# Reading an interface on small nuclear ribonucleoprotein G

The target is small nuclear ribonucleoprotein G from Amniota, a core component of the spliceosome's RNA–protein particles. The binder is a 93-residue minibinder.

Target sequence: MCLTGFMDKKLSLKLNGGRHVQGILQGFDPFMNLVIDECVEMATSGQQNNTGMVVIRGNSIITLEALE

Starting binder sequence: ERPKFKALEDYEKIIKKLENTARLRLHAPDDPDEYYELLIFIIKDKKGDYNVVVALFNLNEDEDYVKVLKKKFKTKKEAKKFAKKVIKEYVEQ

Predicted complex (target, then binder):
């Protein structure tokens, strides 16, 4: 598991329950908990909120993909 | 007033070893079946400042992510001191 290659990159994350977020990886811990800045949740309702900085639980991550 | 949590681990050992991240499992003071996880990150930004990021997850809730408390410091020593203070404030009155 090597998250250092994703540092400072914009990521797309699919979370449990079908939730989808995007943001910039600022940090992580050994349990894959992630600090994401400029986080936006891509709701099916079309609602997008830039919540600033969040921490995402590693247990909740289904997929993780770097964006350009 | 801020609630006092009970640590499920030796938090003093976690404080002593704190370098860049900390993870502390807690339960509510009046409900040993209500579990929380306190996460702390010390992140150096591009300007060379150290940001302490604090997150508290309620493990009985379905929280995939939470908004954070963030505080910026000029030195890592100051950031570590603040991080240790935060842990103590959660588990001590």
């Amino acid at each position: 598991m090597c998250l250092t290659g994703f540092m400072d990159k914009k990521l797309s994350l699919k979370l449990n329950g079908g939730r989808h977020v995007q943001g910039i990886l600022q940090g992580f811990d050994p349990f894959m908990n992630l600090v994401i800045d400029e986080c936006v949740e891509m709701a099916t309702s079309g609602q997008q909120n830039n919540t600033g900085m969040v921490v995402i639980r590693g247990n909740s991550i289904i997929t993780l993909e770097a964006l350009e | 007033e801020r609630p006092k949590f009970k640590a499920l681990e030796d938090y003093e050992k976690i404080i002593k070893k704190l370098e860049n991240t900390a993870r502390l499992r807690l339960h509510a003071p009046d409900d040993p079946d209500e579990y929380y996880e306190l996460l702390i990150f010390i992140i150096k930004d591009k300007k060379g400042d150290y940001n302490v990021v604090v997150a508290l997850f309620n493990l009985n809730e379905d929280e995939d992510y939470v908004k954070v408390l963030k505080k910026k410091f000029k030195t890592k020593k100051e950031a570590k001191k603040f991080a240790k203070k935060v842990i103590k404030e959660y588990v001590e009155q």

The site is mostly target β-strand, with a loop at Pro30 and Phe31. It mixes greasy residues (Phe28, Val35, Met53, Val55, Ile56) with charged ones (Arg19, Asp29, Glu41, Arg57). The starting binder covers it with its own strands. Phe41 packs on target Phe28, Asp29, Asn33, Val35 and Val55, while Glu37 pairs with target Arg57 and Asp64 with target Arg19.

Both the structures and the binding verdicts below are computed, the verdicts coming from a predicted interface score; nothing was measured. Each mutant is compared with the reference, the best design so far, and takes its place only if predicted to bind better.

## 1. D62P, E63D and Y65W

Problem: Two replacements fall in a binder loop, D62P and E63D, and one in strand 4, Y65W. If I introduce all three, does predicted binding go down?

Solution: No, it is predicted to hold steady, and the reference stays. Tyr65 hydrogen-bonds to target Glu41 and packs on Glu41, Val54 and Ile56. Trp65 loses the hydrogen bond but also reaches target Leu15, Arg19, Val21 and Thr51. Pro62 packs on target Arg57, and Asp63 stays peripheral. Wider aromatic contact may offset the lost hydrogen bond.

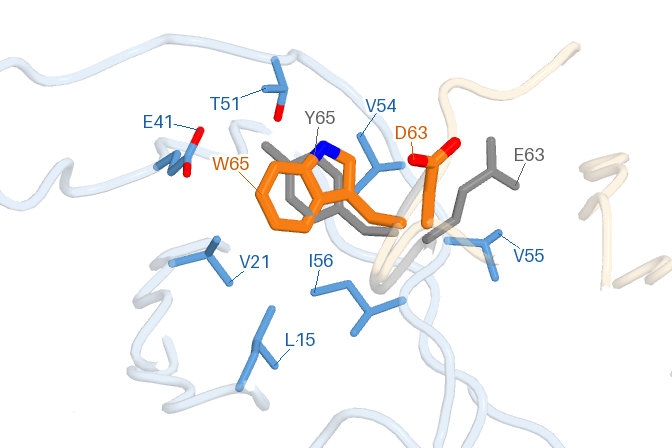
Y65W and E63D beside target Leu15, Val21, Glu41 and Ile56, with the old side chains gray, the new ones orange and the target blue. These views use one predicted model apiece and draw its polar contacts as dashes; the text counts only contacts that most of the models share.

## 2. F41W and L59E

Problem: F41W sits in strand 2, and L59E in a loop. Would the pair help or hurt the predicted interaction with the target?

Solution: Hurt; binding is predicted to be weaker, so the reference stays. Trp41 keeps target Asp29, Asn33, Val35 and Val55, but swaps its packing on Phe28 for a hydrogen bond to that residue's backbone. Glu59 gains a salt bridge with target Arg57, where Leu59 made only slight contact. Binder Thr21 loses its packing on Asp29. Perhaps the larger tryptophan suits this patch less well, though the pair isn't separated.

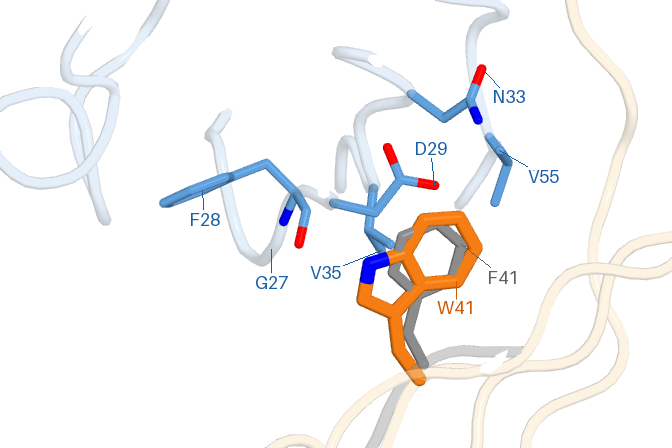
F41W beside target Phe28, Asp29, Asn33, Val35 and Val55.

## 3. F57Y and K70L

Problem: F57Y is in strand 3 and K70L in strand 5. Is the pair a neutral change as far as predicted binding goes?

Solution: No, it's predicted to be detrimental, and the reference is kept. Phe57 packs on target Val55 and Arg57; Tyr57 keeps only Arg57. Leu70 still packs on target Met53, as Lys70 did. Tyrosine's polar hydroxyl may be less welcome near Val55, but K70L could share the blame.

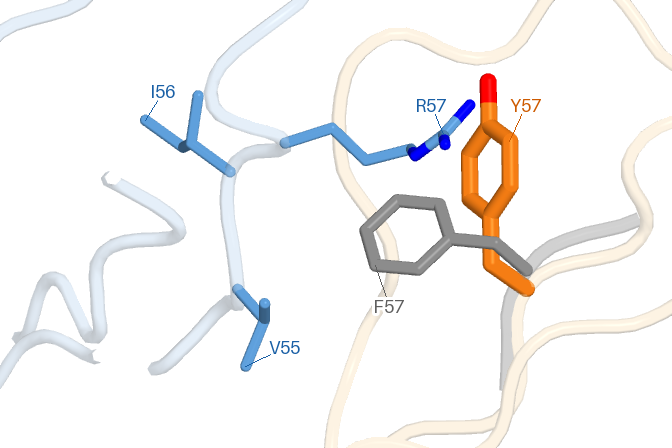
F57Y beside target Val55, Ile56 and Arg57.

## 4. E37D and E63L

Problem: E37D shortens an acidic side chain in strand 2, and E63L swaps a charged loop residue for a greasy one. Is this mutant predicted to bind more tightly than the reference?

Solution: No, just as tightly, by prediction, so the reference stands. Asp37 keeps Glu37's salt bridge with target Arg57, and position 63 remains at the fringe near Arg57 and Ser60. Keeping the negative charge at 37 probably matters more than its exact length.

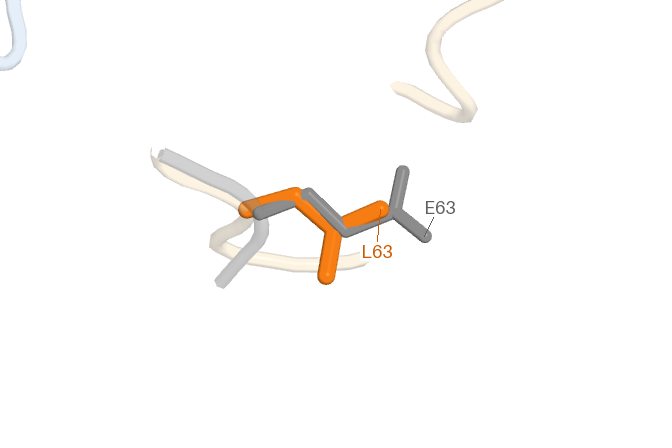
E63L, with no target residue close enough to be drawn.

## 5. E37N, F41M and A55D

Problem: Three strand positions change at once: E37N and F41M in strand 2, and A55D in strand 3. If I introduce them, does predicted binding go down?

Solution: Yes, it is predicted to drop sharply, and the reference stays. In the reference, Glu37 pairs with target Arg57, Phe41 covers its five-residue patch and Ala55 packs on target Val55. The mutant's modelled placement is too uncertain for new contacts to be read. A charged Asp55 beside Val55 is one plausible problem, but the three changes can't be told apart.

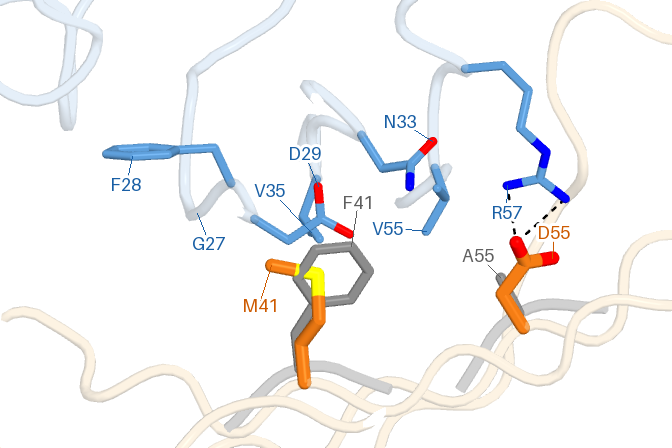
F41M and A55D beside target Phe28, Asp29, Val35 and Val55.

## 6. L39F, F41H and Y65S

Problem: L39F and F41H lie in strand 2, and Y65S in strand 4. Would this trio help or hurt the predicted interaction?

Solution: Hurt, and badly, by prediction; the reference is unchanged. Phe39 still packs on target Asn33, as Leu39 did. His41 keeps Phe28, Asp29 and Val35 but loses Asn33 and Val55. Ser65 gives up Glu41 and Val54, keeping Ile56 and gaining a hydrogen bond to Arg19. Binder Asp64 also loses its packing on Leu15 and its hydrogen bond to Ser60. Less nonpolar and aromatic surface at 41 and 65 likely contributes.

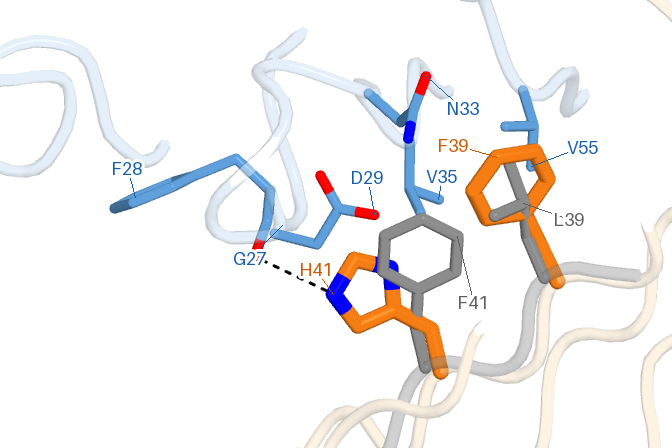
F41H and L39F beside target Phe28, Asp29, Asn33, Val35 and Val55.

## 7. R23F, D64W and K67W

Problem: Three aromatics arrive: R23F in strand 1, D64W in a loop and K67W in strand 4. Is this a neutral change for predicted binding?

Solution: No, it's predicted to be detrimental, so the reference stays. Phe23 still packs on target Phe31, and Trp67, like Lys67, makes only marginal contact. Asp64 has a salt bridge with target Arg19, a backbone hydrogen bond with Arg57, and contacts with Leu15 and Ser60. Trp64 packs on Leu15, Arg19, Val21 and Glu41 instead, and Tyr65 loses its hydrogen bond to Glu41. The missing negative charge opposite Arg19 is a likely cost.

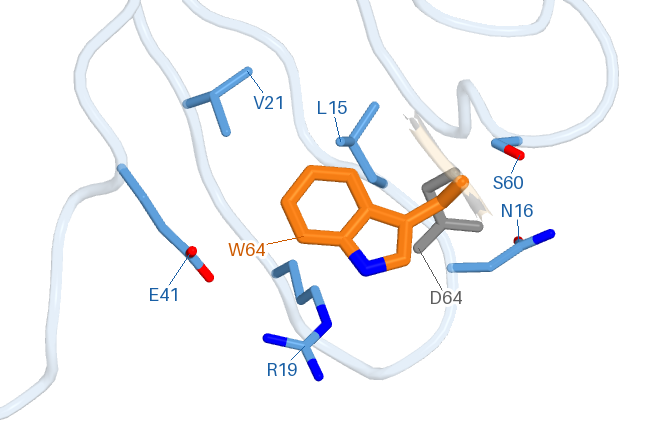
D64W beside target Leu15, Arg19, Val21, Glu41 and Ser60.

## 8. F41R and L59W

Problem: F41R puts a positive charge in strand 2, while L59W enlarges a loop residue. Does this mutant bind the target more tightly than the reference, by prediction?

Solution: No, far less tightly, and the reference holds. Phe41's packing on target Phe28, Asp29, Asn33, Val35 and Val55 has no readable successor, because the model can't place the mutant reliably. Leu59 made only slight contact with Arg57 to begin with. A charged arginine is probably a poor substitute on so greasy a patch, though L59W may also contribute.

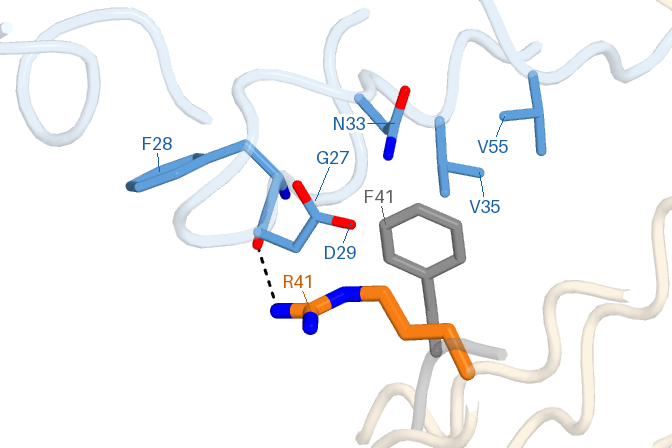
F41R beside target Phe28, Asp29, Asn33, Val35 and Val55.

## 9. R23I and F57W

Problem: R23I is in strand 1 and F57W in strand 3. If I introduce both, does predicted binding go down?

Solution: Yes, it is predicted to drop, and the reference stays. Yet Ile23 still packs on target Phe31, as Arg23 did, and Trp57 keeps Phe57's contacts with Val55 and Arg57 while adding Ile56. Binder Lys46 even gains packing on Asp8. The contacts don't explain this result.

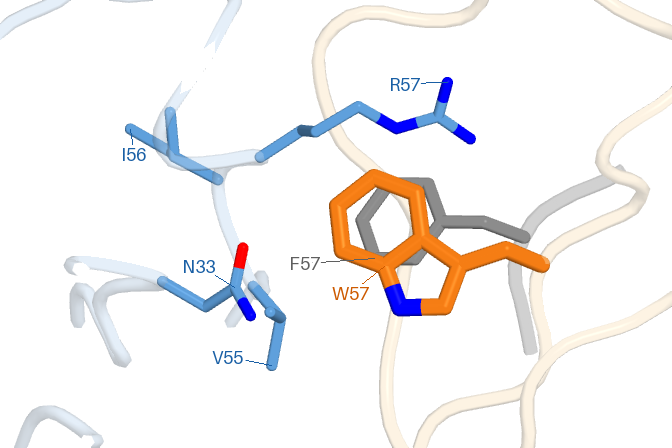
F57W beside target Asn33, Val55, Ile56 and Arg57.

## 10. F41K, L59A and D64F

Problem: F41K changes strand 2; L59A and D64F change loops. Would they help or hurt the predicted interaction?

Solution: Hurt, by a wide predicted margin; the reference remains. Phe41's packing and Asp64's salt bridge with target Arg19 are both at stake, and no trustworthy arrangement emerges to show what replaces them. Charge is a reasonable suspect, since lysine adds one at a greasy patch and phenylalanine removes one opposite Arg19. The shares can't be divided.

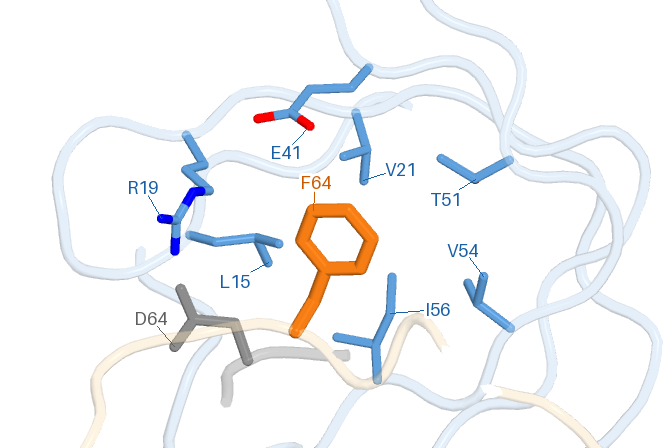
D64F beside target Leu15, Arg19, Val21 and Glu41.

## 11. R2P, V68A and K70R

Problem: R2P is in a loop away from the target, V68A in a loop at the interface, and K70R in strand 5. Is the trio neutral for predicted binding?

Solution: No, it's predicted to be beneficial, and this mutant becomes the new reference. Val68 packs on target Met53, Val54 and Val55. Ala68 gives up Val55 but gains a backbone hydrogen bond with Met53. Arg70 packs on Met53 as Lys70 did, and Pro2 has no steady contact. Elsewhere, Lys46 now packs on Asp8 and Tyr65 on Val21. The smaller alanine may make room for the backbone contact, but its share of the gain isn't isolated.

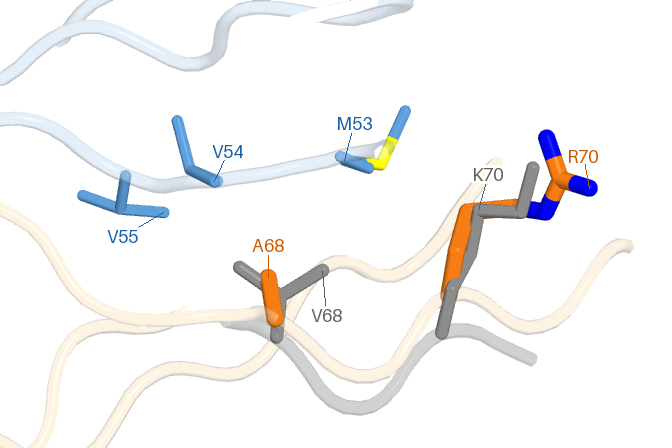
V68A and K70R beside target Met53, Val54 and Val55.

## 12. V53P and A55N

Problem: Both replacements, V53P and A55N, fall in strand 3. Does the mutant bind more tightly than the new reference, by prediction?

Solution: No, far less tightly, so the reference stays. Pro53 still packs on target Val35 and Met53, and Asn55 on Val55. Arg70 gains a salt bridge with target Asp37, while Ile43 loses Gly27 and Tyr65 loses Thr51. Proline lacks the backbone N–H that strands use for pairing, so it may disturb the binder's own sheet.

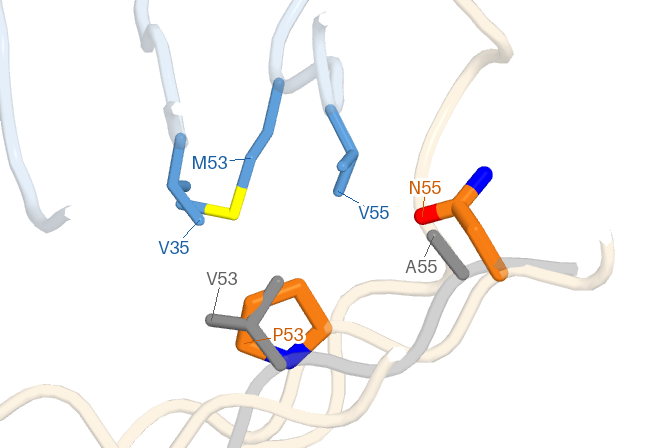
V53P and A55N beside target Val35, Met53 and Val55.

## 13. F41Q, F57R and A68Y

Problem: F41Q and F57R replace strand aromatics, and A68Y enlarges a loop residue. If I introduce them, does predicted binding go down?

Solution: Yes, it is predicted to fall steeply; the reference stands. Phe41 and Phe57 both pack on target Val55, among others, and Ala68 holds a backbone hydrogen bond with Met53. The mutant's pose is too doubtful to say what survives. Trading two nonpolar aromatics for polar side chains probably costs greasy contact, though A68Y clouds the picture.

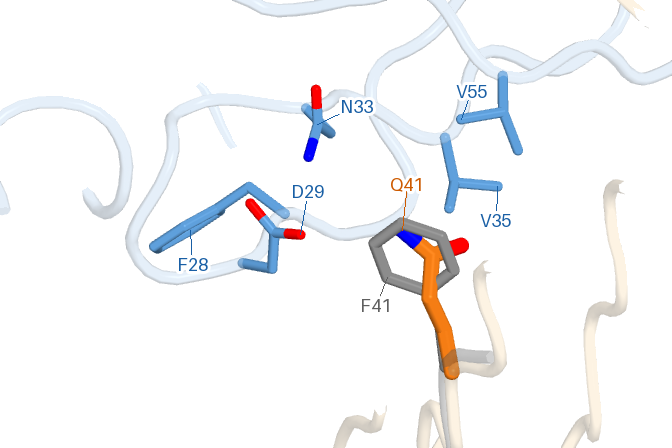
F41Q, laid onto the earlier design's pose, beside target Phe28, Asp29, Asn33, Val35 and Val55.

## 14. F5L, P29V and V66I

Problem: F5L and P29V are loop changes away from the target; V66I is in strand 4 at the interface. Would they help or hurt the predicted interaction?

Solution: Neither, really, by prediction, and the reference is kept. Ile66 preserves Val66's backbone hydrogen bond with target Val55, while positions 5 and 29 have no steady contact before or after. Ala68 loses its packing on Met53. Swapping one nonpolar side chain for another at 66 seems tolerable here.

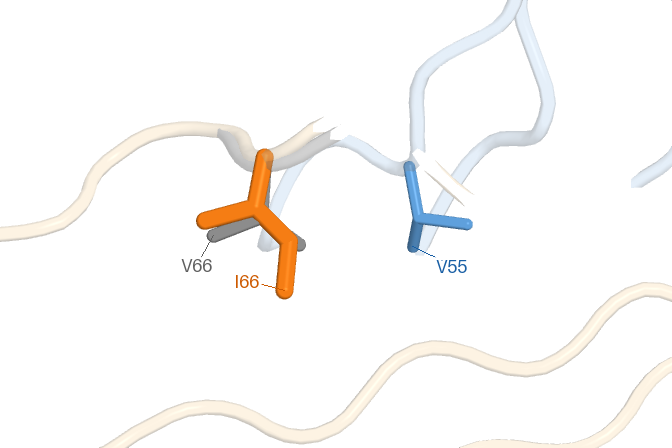
V66I beside target Val55.

## 15. T21S and F57E

Problem: T21S trims a strand 1 residue, and F57E puts a negative charge in strand 3. Is this neutral for predicted binding?

Solution: No, it's predicted to be detrimental, and the reference stays. Glu57 gains a salt bridge with target Arg57 but loses Phe57's packing on Val55. Ser21 makes only weak contact with Asp29, where Thr21 packed. Arg70 gains a salt bridge with Asp37, but Asp64 loses Ser60 and Tyr65 loses Val21. The new charge pairs apparently don't repay the lost packing.

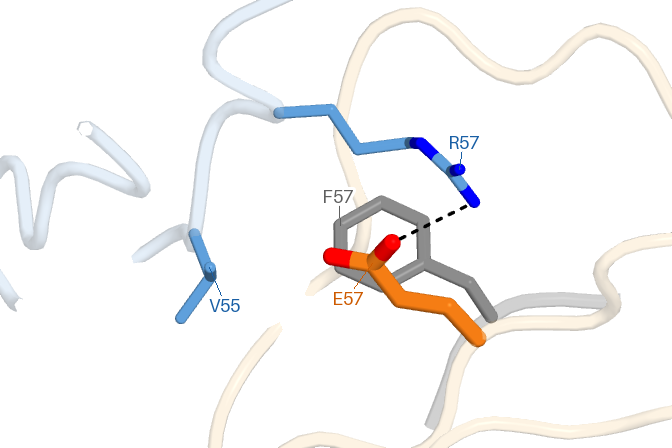
F57E beside target Val55 and Arg57.

## 16. A55G and K88L

Problem: A55G removes a small side chain in strand 3, and K88L changes helix 2, away from the target. Does this mutant bind more tightly than the reference, by prediction?

Solution: Yes, more tightly, and it becomes the new reference. Ala55 packs on target Val55, whereas Gly55 has only faint contact with it. Residue 88 has no steady target contact either way. The contacts don't explain the gain, nor which replacement supplies it.

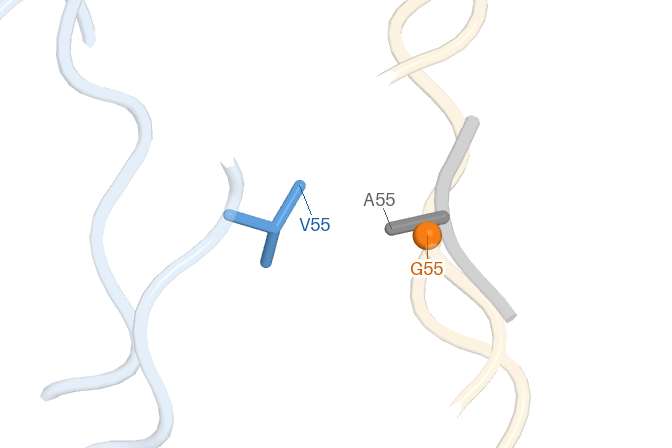
A55G beside target Val55.

## 17. V66I and A68L

Problem: V66I returns in strand 4, now with A68L in the neighboring loop. If I introduce both, does predicted binding go down?

Solution: Yes, it is predicted to drop, so the reference stays. Ile66 loses the backbone hydrogen bond with target Val55, and Leu68 loses Ala68's with Met53. Asp64 loses its own with Arg57 and its packing on Leu15, and Val53 lets go of Met53. Leu59 gains packing on Arg57. Since V66I sat in a neutral mutant earlier, the bulkier Leu68 is the likelier culprit, though not a proven one.

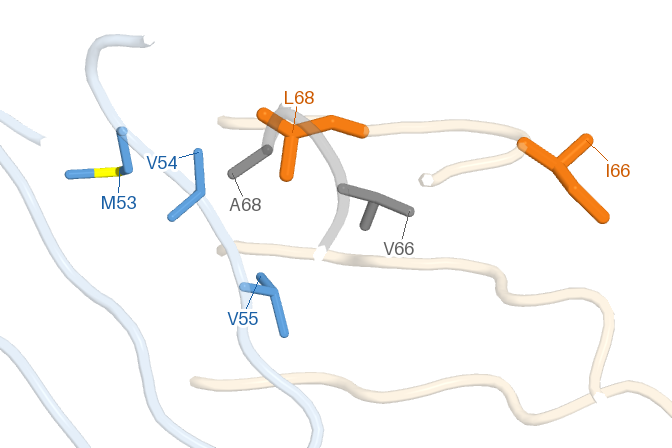
A68L and V66I beside target Met53, Val54 and Val55.

## 18. E37L, D64G and A68L

Problem: E37L is in strand 2; D64G and A68L are in loops. Would the trio help or hurt the predicted interaction?

Solution: Hurt, severely, by prediction, and the reference is kept. Leu37 loses the salt bridge with target Arg57. Gly64 loses the one with Arg19 and its hydrogen bonds with Arg57 and Ser60, and Leu68 has no steady contact. Leu39 gains Val55 and Leu59 gains Arg57. Removing two negative charges that face arginines is a likely cause, with A68L a possible accomplice.

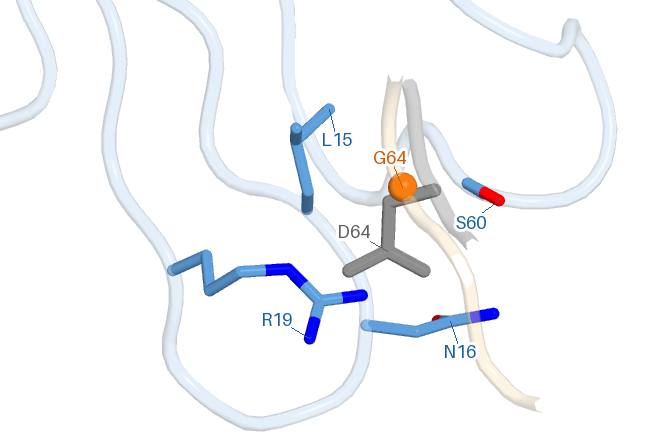
D64G beside target Leu15, Asn16, Arg19 and Ser60.

## The final design

The best design overall is the mutant from trial 16, predicted to bind better than the start. It carries R2P, A55G, V68A, K70R and K88L.

Final binder sequence: EPPKFKALEDYEKIIKKLENTARLRLHAPDDPDEYYELLIFIIKDKKGDYNVVVGLFNLNEDEDYVKALRKKFKTKKEAKKFAKKVILEYVEQ

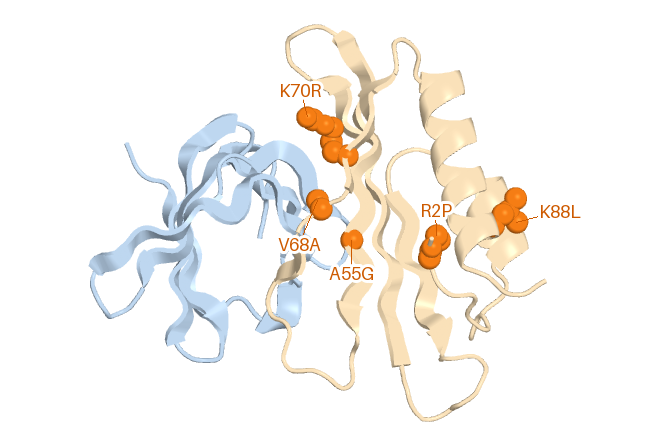
The whole final complex, with the target pale blue, the binder pale orange and the side chains that differ from the start as orange spheres.

## What this target wants from a binder

The predictions favor a nonpolar aromatic at the center. Phe41 covers target Phe28, Val35 and Val55, and every mutant replacing it, whether with Trp, Met, His, Arg, Lys or Gln, is predicted to be worse. Phe57 shows the same pattern against Tyr, Trp, Glu and Arg. All these changes came with companions, so the evidence is consistent rather than clean.

Around that center, they favor negative charge facing the target's arginines. At 37, Asp is tolerated in place of Glu opposite Arg57, while Asn and Leu appear only in much weaker mutants. At 64, Asp meets Arg19, and Trp, Phe and Gly all appear in losing sets. An added salt bridge is no guarantee, as L59E and F57E show.

Position 65 seems to want an aromatic near Glu41 and Ile56: Trp is tolerated, while Ser belongs to a losing trio. Position 68 favors small Ala beside Met53, with Leu and Tyr best avoided. Position 55 also favors small residues; Gly is in the final design, while Asp and Asn appear in much weaker mutants. Proline at 53 is a risk within a strand.

Finally, contact lists have limits. F57W kept its contacts in a losing pair, and A55G weakened one in a winning pair. Testing these replacements singly would be the natural way to settle which matter.